Fitting a nanobody to a Bacillales PPC domain protein

The site on this PPC domain-containing DNA-binding protein from Bacillales poses a problem of mixed chemistry. Its strands and loops place acids close to bases, and aromatic rings close to polar amides. A binder has to cover the nonpolar surface while finding partners for the polar groups that it shields from water.

Target sequence: MSAKRQSVYNRDQGVMWGTLAKGQDLMQGLLEECKYHGVETGMVTCIGSLEQAYYVYGTKDSDGQPAYSNPVTIQGVMEILQGTGFICRDQEGKLDLHFHGLVIDQDGQIRGGHFLKGKNIILVTLEYSILVGQGIDAVRAYRPELGFQTIQYRRK

Starting nanobody: QVQLQESGGGLVQAGGSLRLSCAASGRVDYIYAMGWFRQAPGKEREFVAAVRWDGGSTYYADSVKGRFTISRDNAKNTVFLQMNSLKPEDTAVYYCAGGWEISSYYIPKLYNYWGKGTQVTVSS

Here is the predicted structure of the unmutated complex.
Amino acid sequence: MSAKRQSVYNRDQGVMWGTLAKGQDLMQGLLEECKYHGVETGMVTCIGSLEQAYYVYGTKDSDGQPAYSNPVTIQGVMEILQGTGFICRDQEGKLDLHFHGLVIDQDGQIRGGHFLKGKNIILVTLEYSILVGQGIDAVRAYRPELGFQTIQYRRK
Amino acid sequence: QVQLQESGGGLVQAGGSLRLSCAASGRVDYIYAMGWFRQAPGKEREFVAAVRWDGGSTYYADSVKGRFTISRDNAKNTVFLQMNSLKPEDTAVYYCAGGWEISSYYIPKLYNYWGKGTQVTVSS
Repeated sequence: MSAKRQSVYNRDQGVMWGTLAKGQDLMQGLLEECKYHGVETGMVTCIGSLEQAYYVYGTKDSDGQPAYSNPVTIQGVMEILQGTGFICRDQEGKLDLHFHGLVIDQDGQIRGGHFLKGKNIILVTLEYSILVGQGIDAVRAYRPELGFQTIQYRRK
Repeated sequence: QVQLQESGGGLVQAGGSLRLSCAASGRVDYIYAMGWFRQAPGKEREFVAAVRWDGGSTYYADSVKGRFTISRDNAKNTVFLQMNSLKPEDTAVYYCAGGWEISSYYIPKLYNYWGKGTQVTVSS
């Protein structure tokens, strides 16, 4: 069982459009389409549905500094009300995605946060567009002064 | 949520070998990557090796390339560090670490779970 590739890159306008299929992982699927089209920097917006979501959210540590919660996993029927992400490279040069998602679960509760890779499973479809950062280099790197990984941008 | 337990440390002569193990328990499905760090007295904790769960990619510090091998159990709950051609400079407490979002494998702060460490002493 394989999903046909449903992505098209309009290079003149710098926008990629597409749909991911049931059973694909949201974040890995987006990264695979970016890799296929040679897209290394961009902004993703999407809607769709999930059967599983996997994320952390912001909290404070004992010193009052920002920290992530423990991971949260949800299973069921969820609508993605909004997904937004930034395509970049990590310090090893591999394609990476910084993604936040907002879902409504089967009990009507709105949930979400900073999504983690590998466990965000599409229920029906994920429909997206990617505004490609032509001429822009984006690298996600650890910032010791912040205690988090952030994306740094520069012109190529 | 995840507990890591190292074993296999000890005393060995220079040129010898040791094999370290790290067993993970709890929510091991949250682990994206696991690695080894080491800390000698009076020095900062330094990266040794790491392995990814998704494709088995491995990473090594330059000081150990060719001598150390990181591997994982087929069941994905245990990682090993095979240390060959040991030198006195390898003497340290070795820590197992794991995390759920790591894009720079040599940065200790990015690892969310840590073992208590196991001592490796290499005598001349």

Residues are numbered sequentially along each chain, not by an antibody scheme. All structures and outcomes here are computed predictions, and binding has not been measured.

At the start, the nanobody's CDR3 supplies most of the interface. Its Trp100 lies against target Val56, Tyr68, Pro71 and Leu116, its Glu101 pairs with target Arg140, and its Ile107, Lys109 and Leu110 gather around target Tyr142. In CDR1, Tyr30 rests on target Tyr54 and Pro71, and Asp29 forms a salt bridge with target Lys119. Every swap is made in the nanobody, on the running best.

Round 1 makes Tyr106Asn in CDR3, and predicted binding is about unchanged. The tyrosine hydrogen-bonds to target Gln91, whereas the asparagine finds no lasting partner, so that bond appears dispensable. The starting design remains the running best.

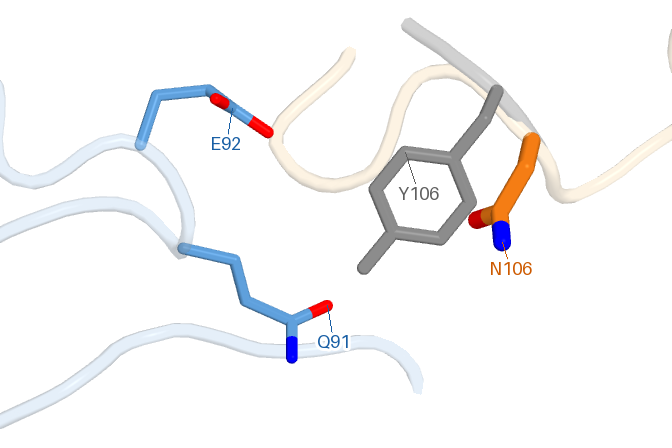
Tyr106Asn is shown near target Gln91 and Glu92, with the old side chain gray, the new one orange and target residues blue. Only one of the repeated predictions is pictured each time, with dashes for its possible hydrogen bonds; the text follows the consensus of the predictions, so the two can differ.

Round 2 tries Gly55Asp in CDR2, which is predicted to boost binding. The glycine has no stable contact, but the aspartate forms a salt bridge with target Lys94. Binder Arg52 also settles against that lysine, and the CDR3 backbone gains hydrogen bonds to target Gln91 and Gln149. The acid plausibly helps by offsetting the neighboring positive charges of binder Arg52 and target Lys94. Asp55 is carried forward.

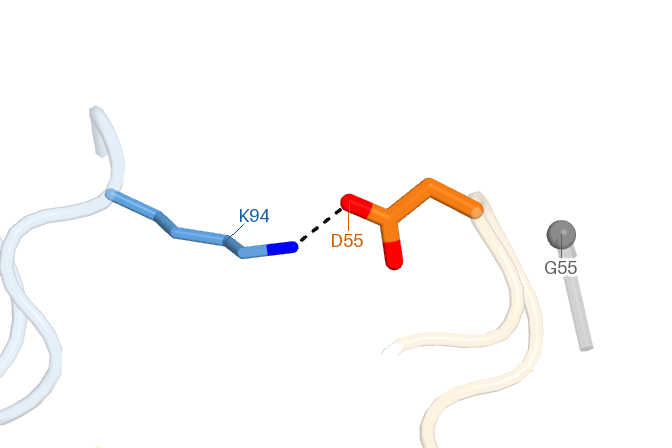
Gly55Asp is shown with target Lys94.

In round 3, Tyr30Phe + Ser57Gln + Tyr59Asn + Ser103Tyr is predicted to diminish binding. Position 30 loses its hydrogen bond to target Thr73. In CDR2, position 57 switches its hydrogen bond from target Lys94 to Glu92, while position 59 largely lets go of that glutamate. The new Tyr103 in CDR3 hydrogen-bonds to target Asp96 and Arg140, but added contacts do not rescue the set, and no single swap can be blamed.

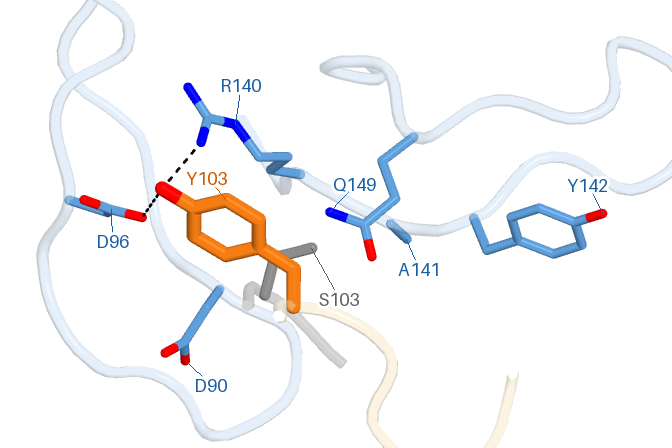
Ser103Tyr is shown among target Asp90, Asp96, Arg140 and Gln149.

Trp100Ile, alone in round 4, diminishes predicted binding. Of the tryptophan's partners, target Val56, Tyr68, Pro71 and Leu116, the isoleucine reaches only the proline. Hydrophobicity alone seems insufficient here: the patch probably needs the breadth of the indole ring.

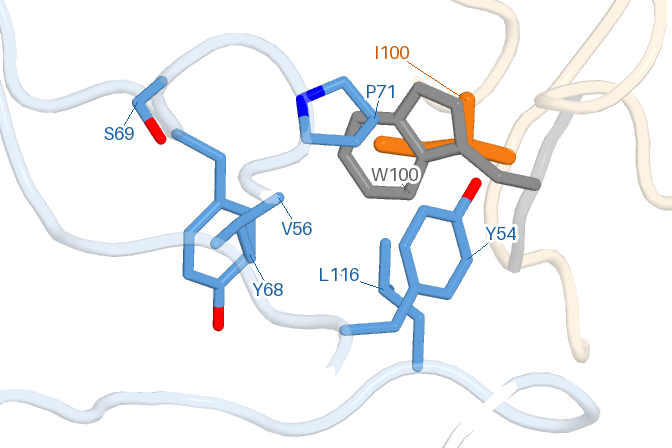
Trp100Ile is shown with target Val56, Tyr68, Pro71 and Leu116.

Round 5 combines Asp55Ser + Ser57Asp + Ser104Tyr and is predicted to diminish binding sharply. In the running best, Asp55 and Ser57 both engage target Lys94, and Ser104 in CDR3 hydrogen-bonds to target Gln91. The variant cannot be placed reliably on the target, so its contacts are unknown. Removing the acid gained in round 2 may be part of the cost.

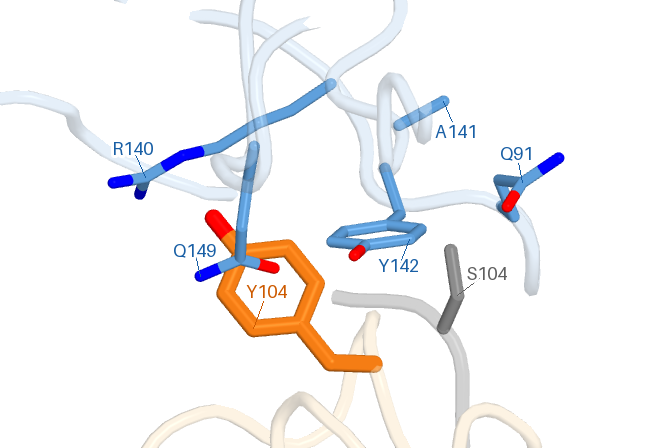
Ser104Tyr, with the variant laid onto the earlier design's pose, is shown near target Gln91, Tyr142 and Gln149.

Round 6 reverses a CDR1 charge with Arg27Glu, a swap predicted to diminish binding. The arginine sits near the like charge of target Lys119, yet the glutamate gains no steady contact, and binder Asp29 loses its salt bridge to that lysine. Relieving an apparent repulsion may thus disturb a more useful pairing nearby.

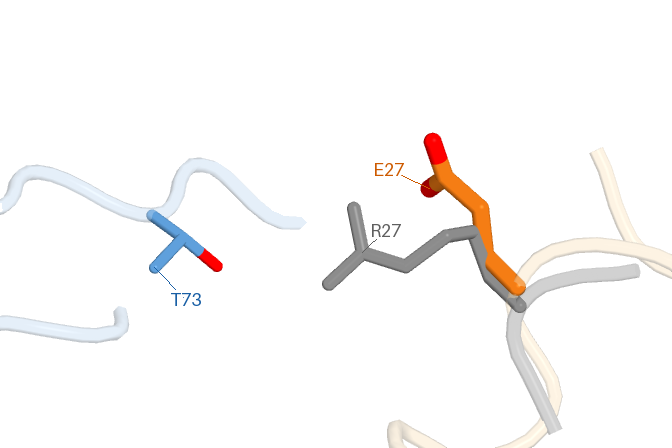
Arg27Glu is shown with target Thr73.

With Tyr32Leu + Ser57Asn + Tyr59Phe in round 7, predicted binding diminishes. Leu32 in CDR1 keeps little of the tyrosine's contact with target Lys117, and Asn57 drops the serine's hydrogen bond to target Lys94. Phe59 still lies against target Glu92. Binder Asp54 gains a salt bridge to target Lys94, apparently too little to compensate.

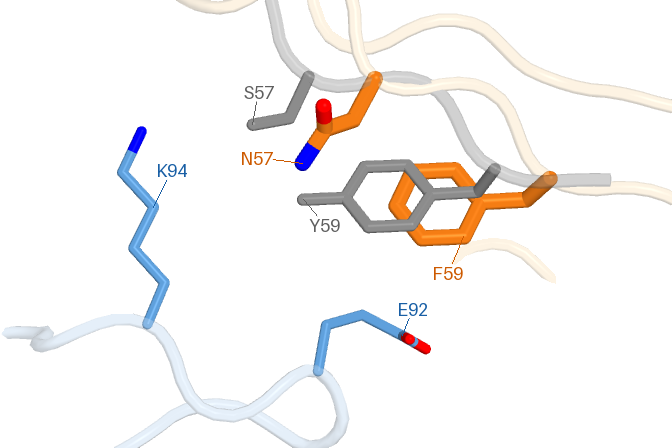
Tyr59Phe and Ser57Asn are shown beside target Glu92 and Lys94.

Round 8 tests Ser57Tyr by itself, and it is predicted to diminish binding. The serine's hydrogen bond to target Lys94 gives way to a glancing contact, and the backbone of binder Glu101 loses its bond to target Gln149. A bulky ring seems to suit this position less well than a small hydroxyl side chain.

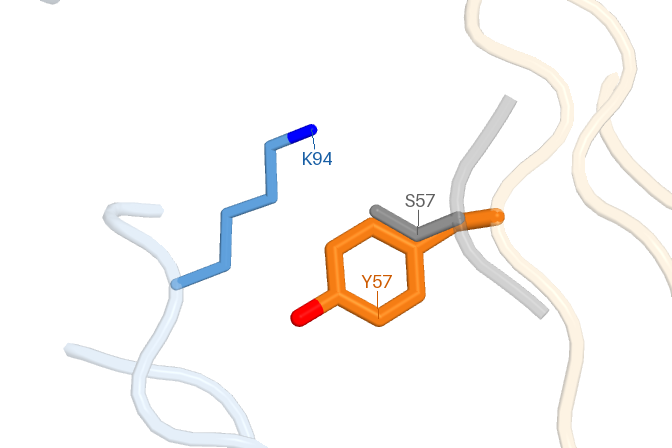
Ser57Tyr is shown beside target Lys94.

Round 9, Tyr30Leu + Tyr59Phe + Tyr106His, is expected to diminish binding. Leu30 stays on target Tyr54 and Pro71 and adds a backbone hydrogen bond to the former, but loses the bond to target Thr73. Phe59 keeps its contact with target Glu92, while His106 only grazes target Gln91. Binder Ser103 also trades a hydrogen bond to target Gln149 for one to Asp96. Since position 106 tolerates asparagine, the lost ring at 30 is a reasonable suspect, though it is not isolated.

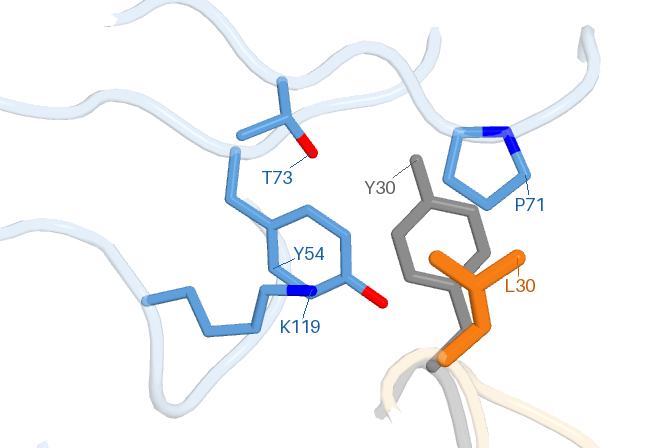
Tyr30Leu is shown with target Tyr54, Pro71 and Thr73.

In round 10, Tyr30Gly + Arg52His + Tyr106His + Leu110Phe greatly diminishes predicted binding. The set removes the ring that covers target Tyr54 and Pro71 and the arginine that pairs with target Asp90, and it enlarges a side chain lying against target Tyr142 and Gln149. No dependable arrangement of the complex emerges, so the loss cannot be traced to particular contacts.

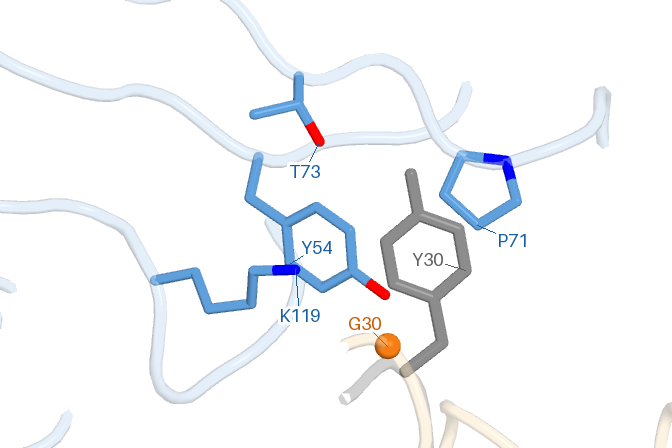
Tyr30Gly is shown near target Tyr54, Pro71 and Thr73.

Ser103Val in round 11 leaves predicted binding about level. The valine gives up the serine's side-chain hydrogen bond to target Gln149 and its backbone pairing with target Gln91, but fits against target Asp90, Arg140 and Gln149. Packing may make up for the lost polar bonds. The running best keeps its serine.

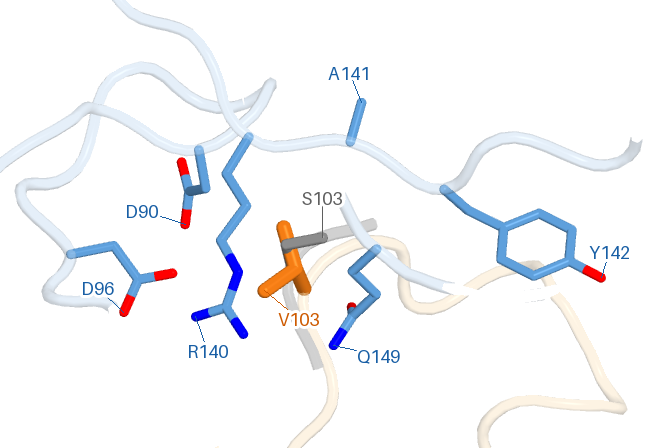
Ser103Val is shown among target Asp90, Arg140 and Gln149.

Round 12 brings Tyr30Met + Ser57Glu + Ile102Glu, predicted to diminish binding severely. Met30 retains contact with target Tyr54 and Pro71 without the bond to Thr73. Neither new acid forms a salt bridge: Glu57 merely brushes target Lys94, and Glu102, replacing a scarcely engaged CDR3 isoleucine, brushes target Lys117. Binder Trp100 also loses contact with target Tyr68. Unpaired charge and looser packing could both contribute.

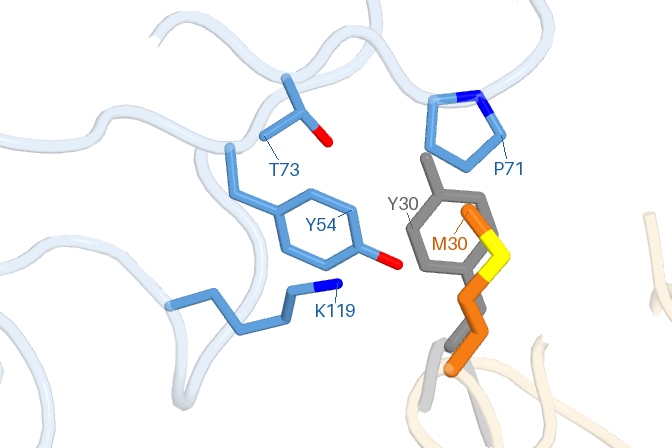
Tyr30Met is shown beside target Tyr54, Pro71 and Thr73.

Round 13 brings Tyr30Trp + Tyr32Glu + Glu101Asp, predicted to boost binding. Trp30 lacks the bond to target Thr73 but spreads across Asn70 as well as Tyr54 and Pro71. Glu32 leaves target Lys117 and only skims Lys119. The shorter Asp101 preserves the salt bridge to target Arg140 and the hydrogen bond to His114. Elsewhere, binder Asp29 adds a backbone bond to target Lys119, and binder Asp54 pairs with target Lys94 as binder Ser57 releases it. Broader aromatic cover is one plausible cause, but the credit belongs to the set, and all three swaps join the running best.

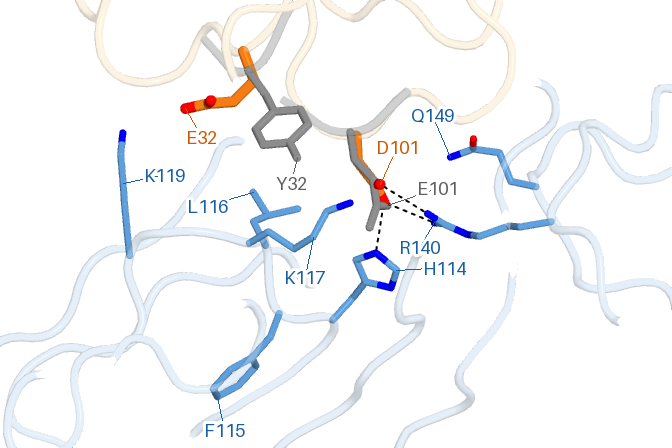
Glu101Asp and Tyr32Glu are shown with target His114, Lys117, Lys119 and Arg140.

In round 14, Tyr105Ile + Tyr106Ser + Leu110Gln + Asn112Gln, all in CDR3, boosts predicted binding. Ile105 keeps the contact with target Glu92 and adds a backbone hydrogen bond to it. Gln110 still lies on target Tyr142 and now hydrogen-bonds to Gln149, which the leucine side chain cannot do. Positions 106 and 112 have little or no contact before or after. Binder Arg52 gains a salt bridge to target Glu92. Better polar pairing may explain the gain, although some hydrogen bonds elsewhere are lost. All four swaps are kept.

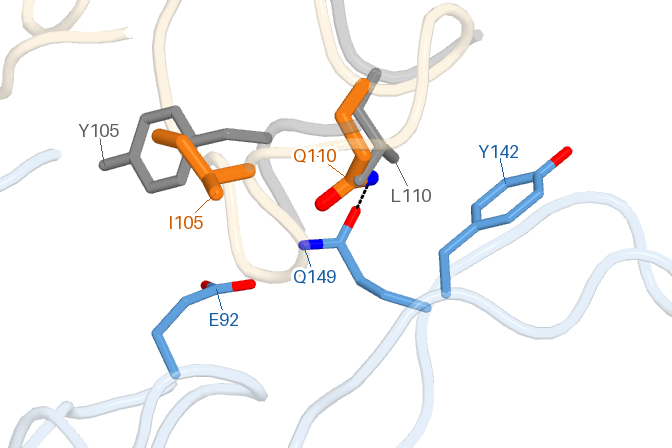
Leu110Gln and Tyr105Ile are shown with target Glu92, Tyr142 and Gln149.

Round 15 makes Ser103Leu + Ser104Ala + Lys109Arg, which is predicted to diminish binding steeply. The two serines hydrogen-bond to target Gln91, Arg140, Gln149 and the backbone of Tyr142, whereas their replacements offer only packing. Arg109 hardly reaches target Tyr142, on which the lysine rests, and binder Arg52 loses its bridge to target Asp90. Because valine at 103 is tolerated in an earlier design, the cause may be leucine's greater size, the loss of both hydroxyls together, or the change at 109.

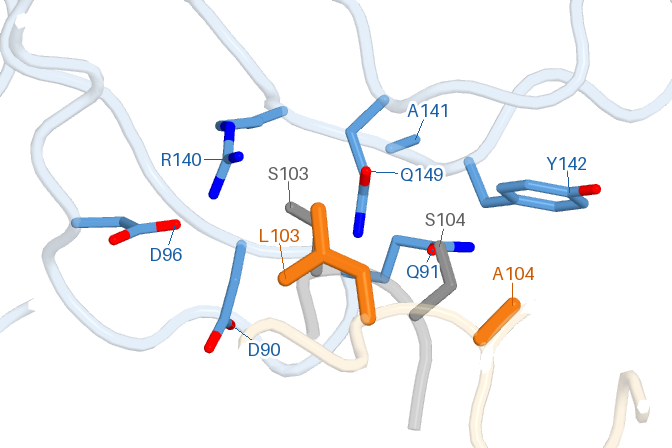
Ser103Leu and Ser104Ala are shown among target Gln91, Arg140, Tyr142 and Gln149.

The best design overall comes from round 14 and is predicted to bind far better than the start, with a confidently modelled interface. It carries Tyr30Trp + Tyr32Glu + Gly55Asp + Glu101Asp + Tyr105Ile + Tyr106Ser + Leu110Gln + Asn112Gln.

Final nanobody: QVQLQESGGGLVQAGGSLRLSCAASGRVDWIEAMGWFRQAPGKEREFVAAVRWDDGSTYYADSVKGRFTISRDNAKNTVFLQMNSLKPEDTAVYYCAGGWDISSISIPKQYQYWGKGTQVTVSS

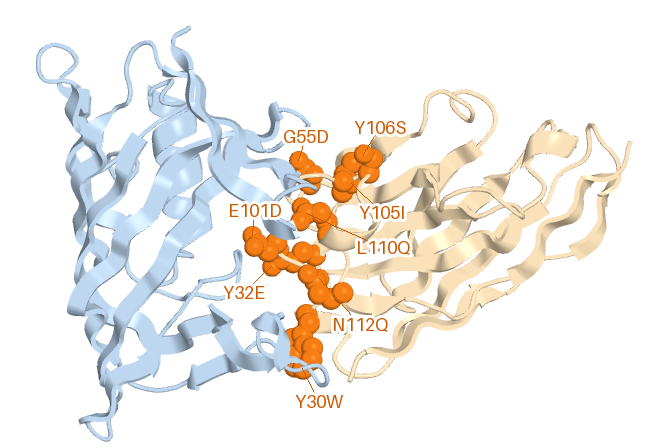
The whole final complex is shown with the target pale blue, the binder pale orange and side chains that differ from the start as orange spheres.

Against this target, the predictions favor broad aromatic side chains around target Pro71: tryptophan at binder position 100 and, on less direct evidence, at 30. They favor acids that reach a basic partner, with binder Asp54 and Asp55 on target Lys94, binder Asp29 on target Lys119, and an acid at 101 on target Arg140. Of these, Asp55 is the gain shown by a lone swap. Binder Arg52 supplies the opposite charge for target Asp90 and Glu92. Along CDR3, the favored pattern has small hydrogen-bonding residues at 103 and 104, though valine is tolerated at 103, with Ile105 against target Glu92 and with Ile107, Lys109 and Gln110 around target Tyr142. Position 106 appears to have room for variation. The predictions argue against shrinking binder Trp100, enlarging Ser57, replacing both CDR3 serines with nonpolar residues, or adding an acid simply because a target lysine is nearby.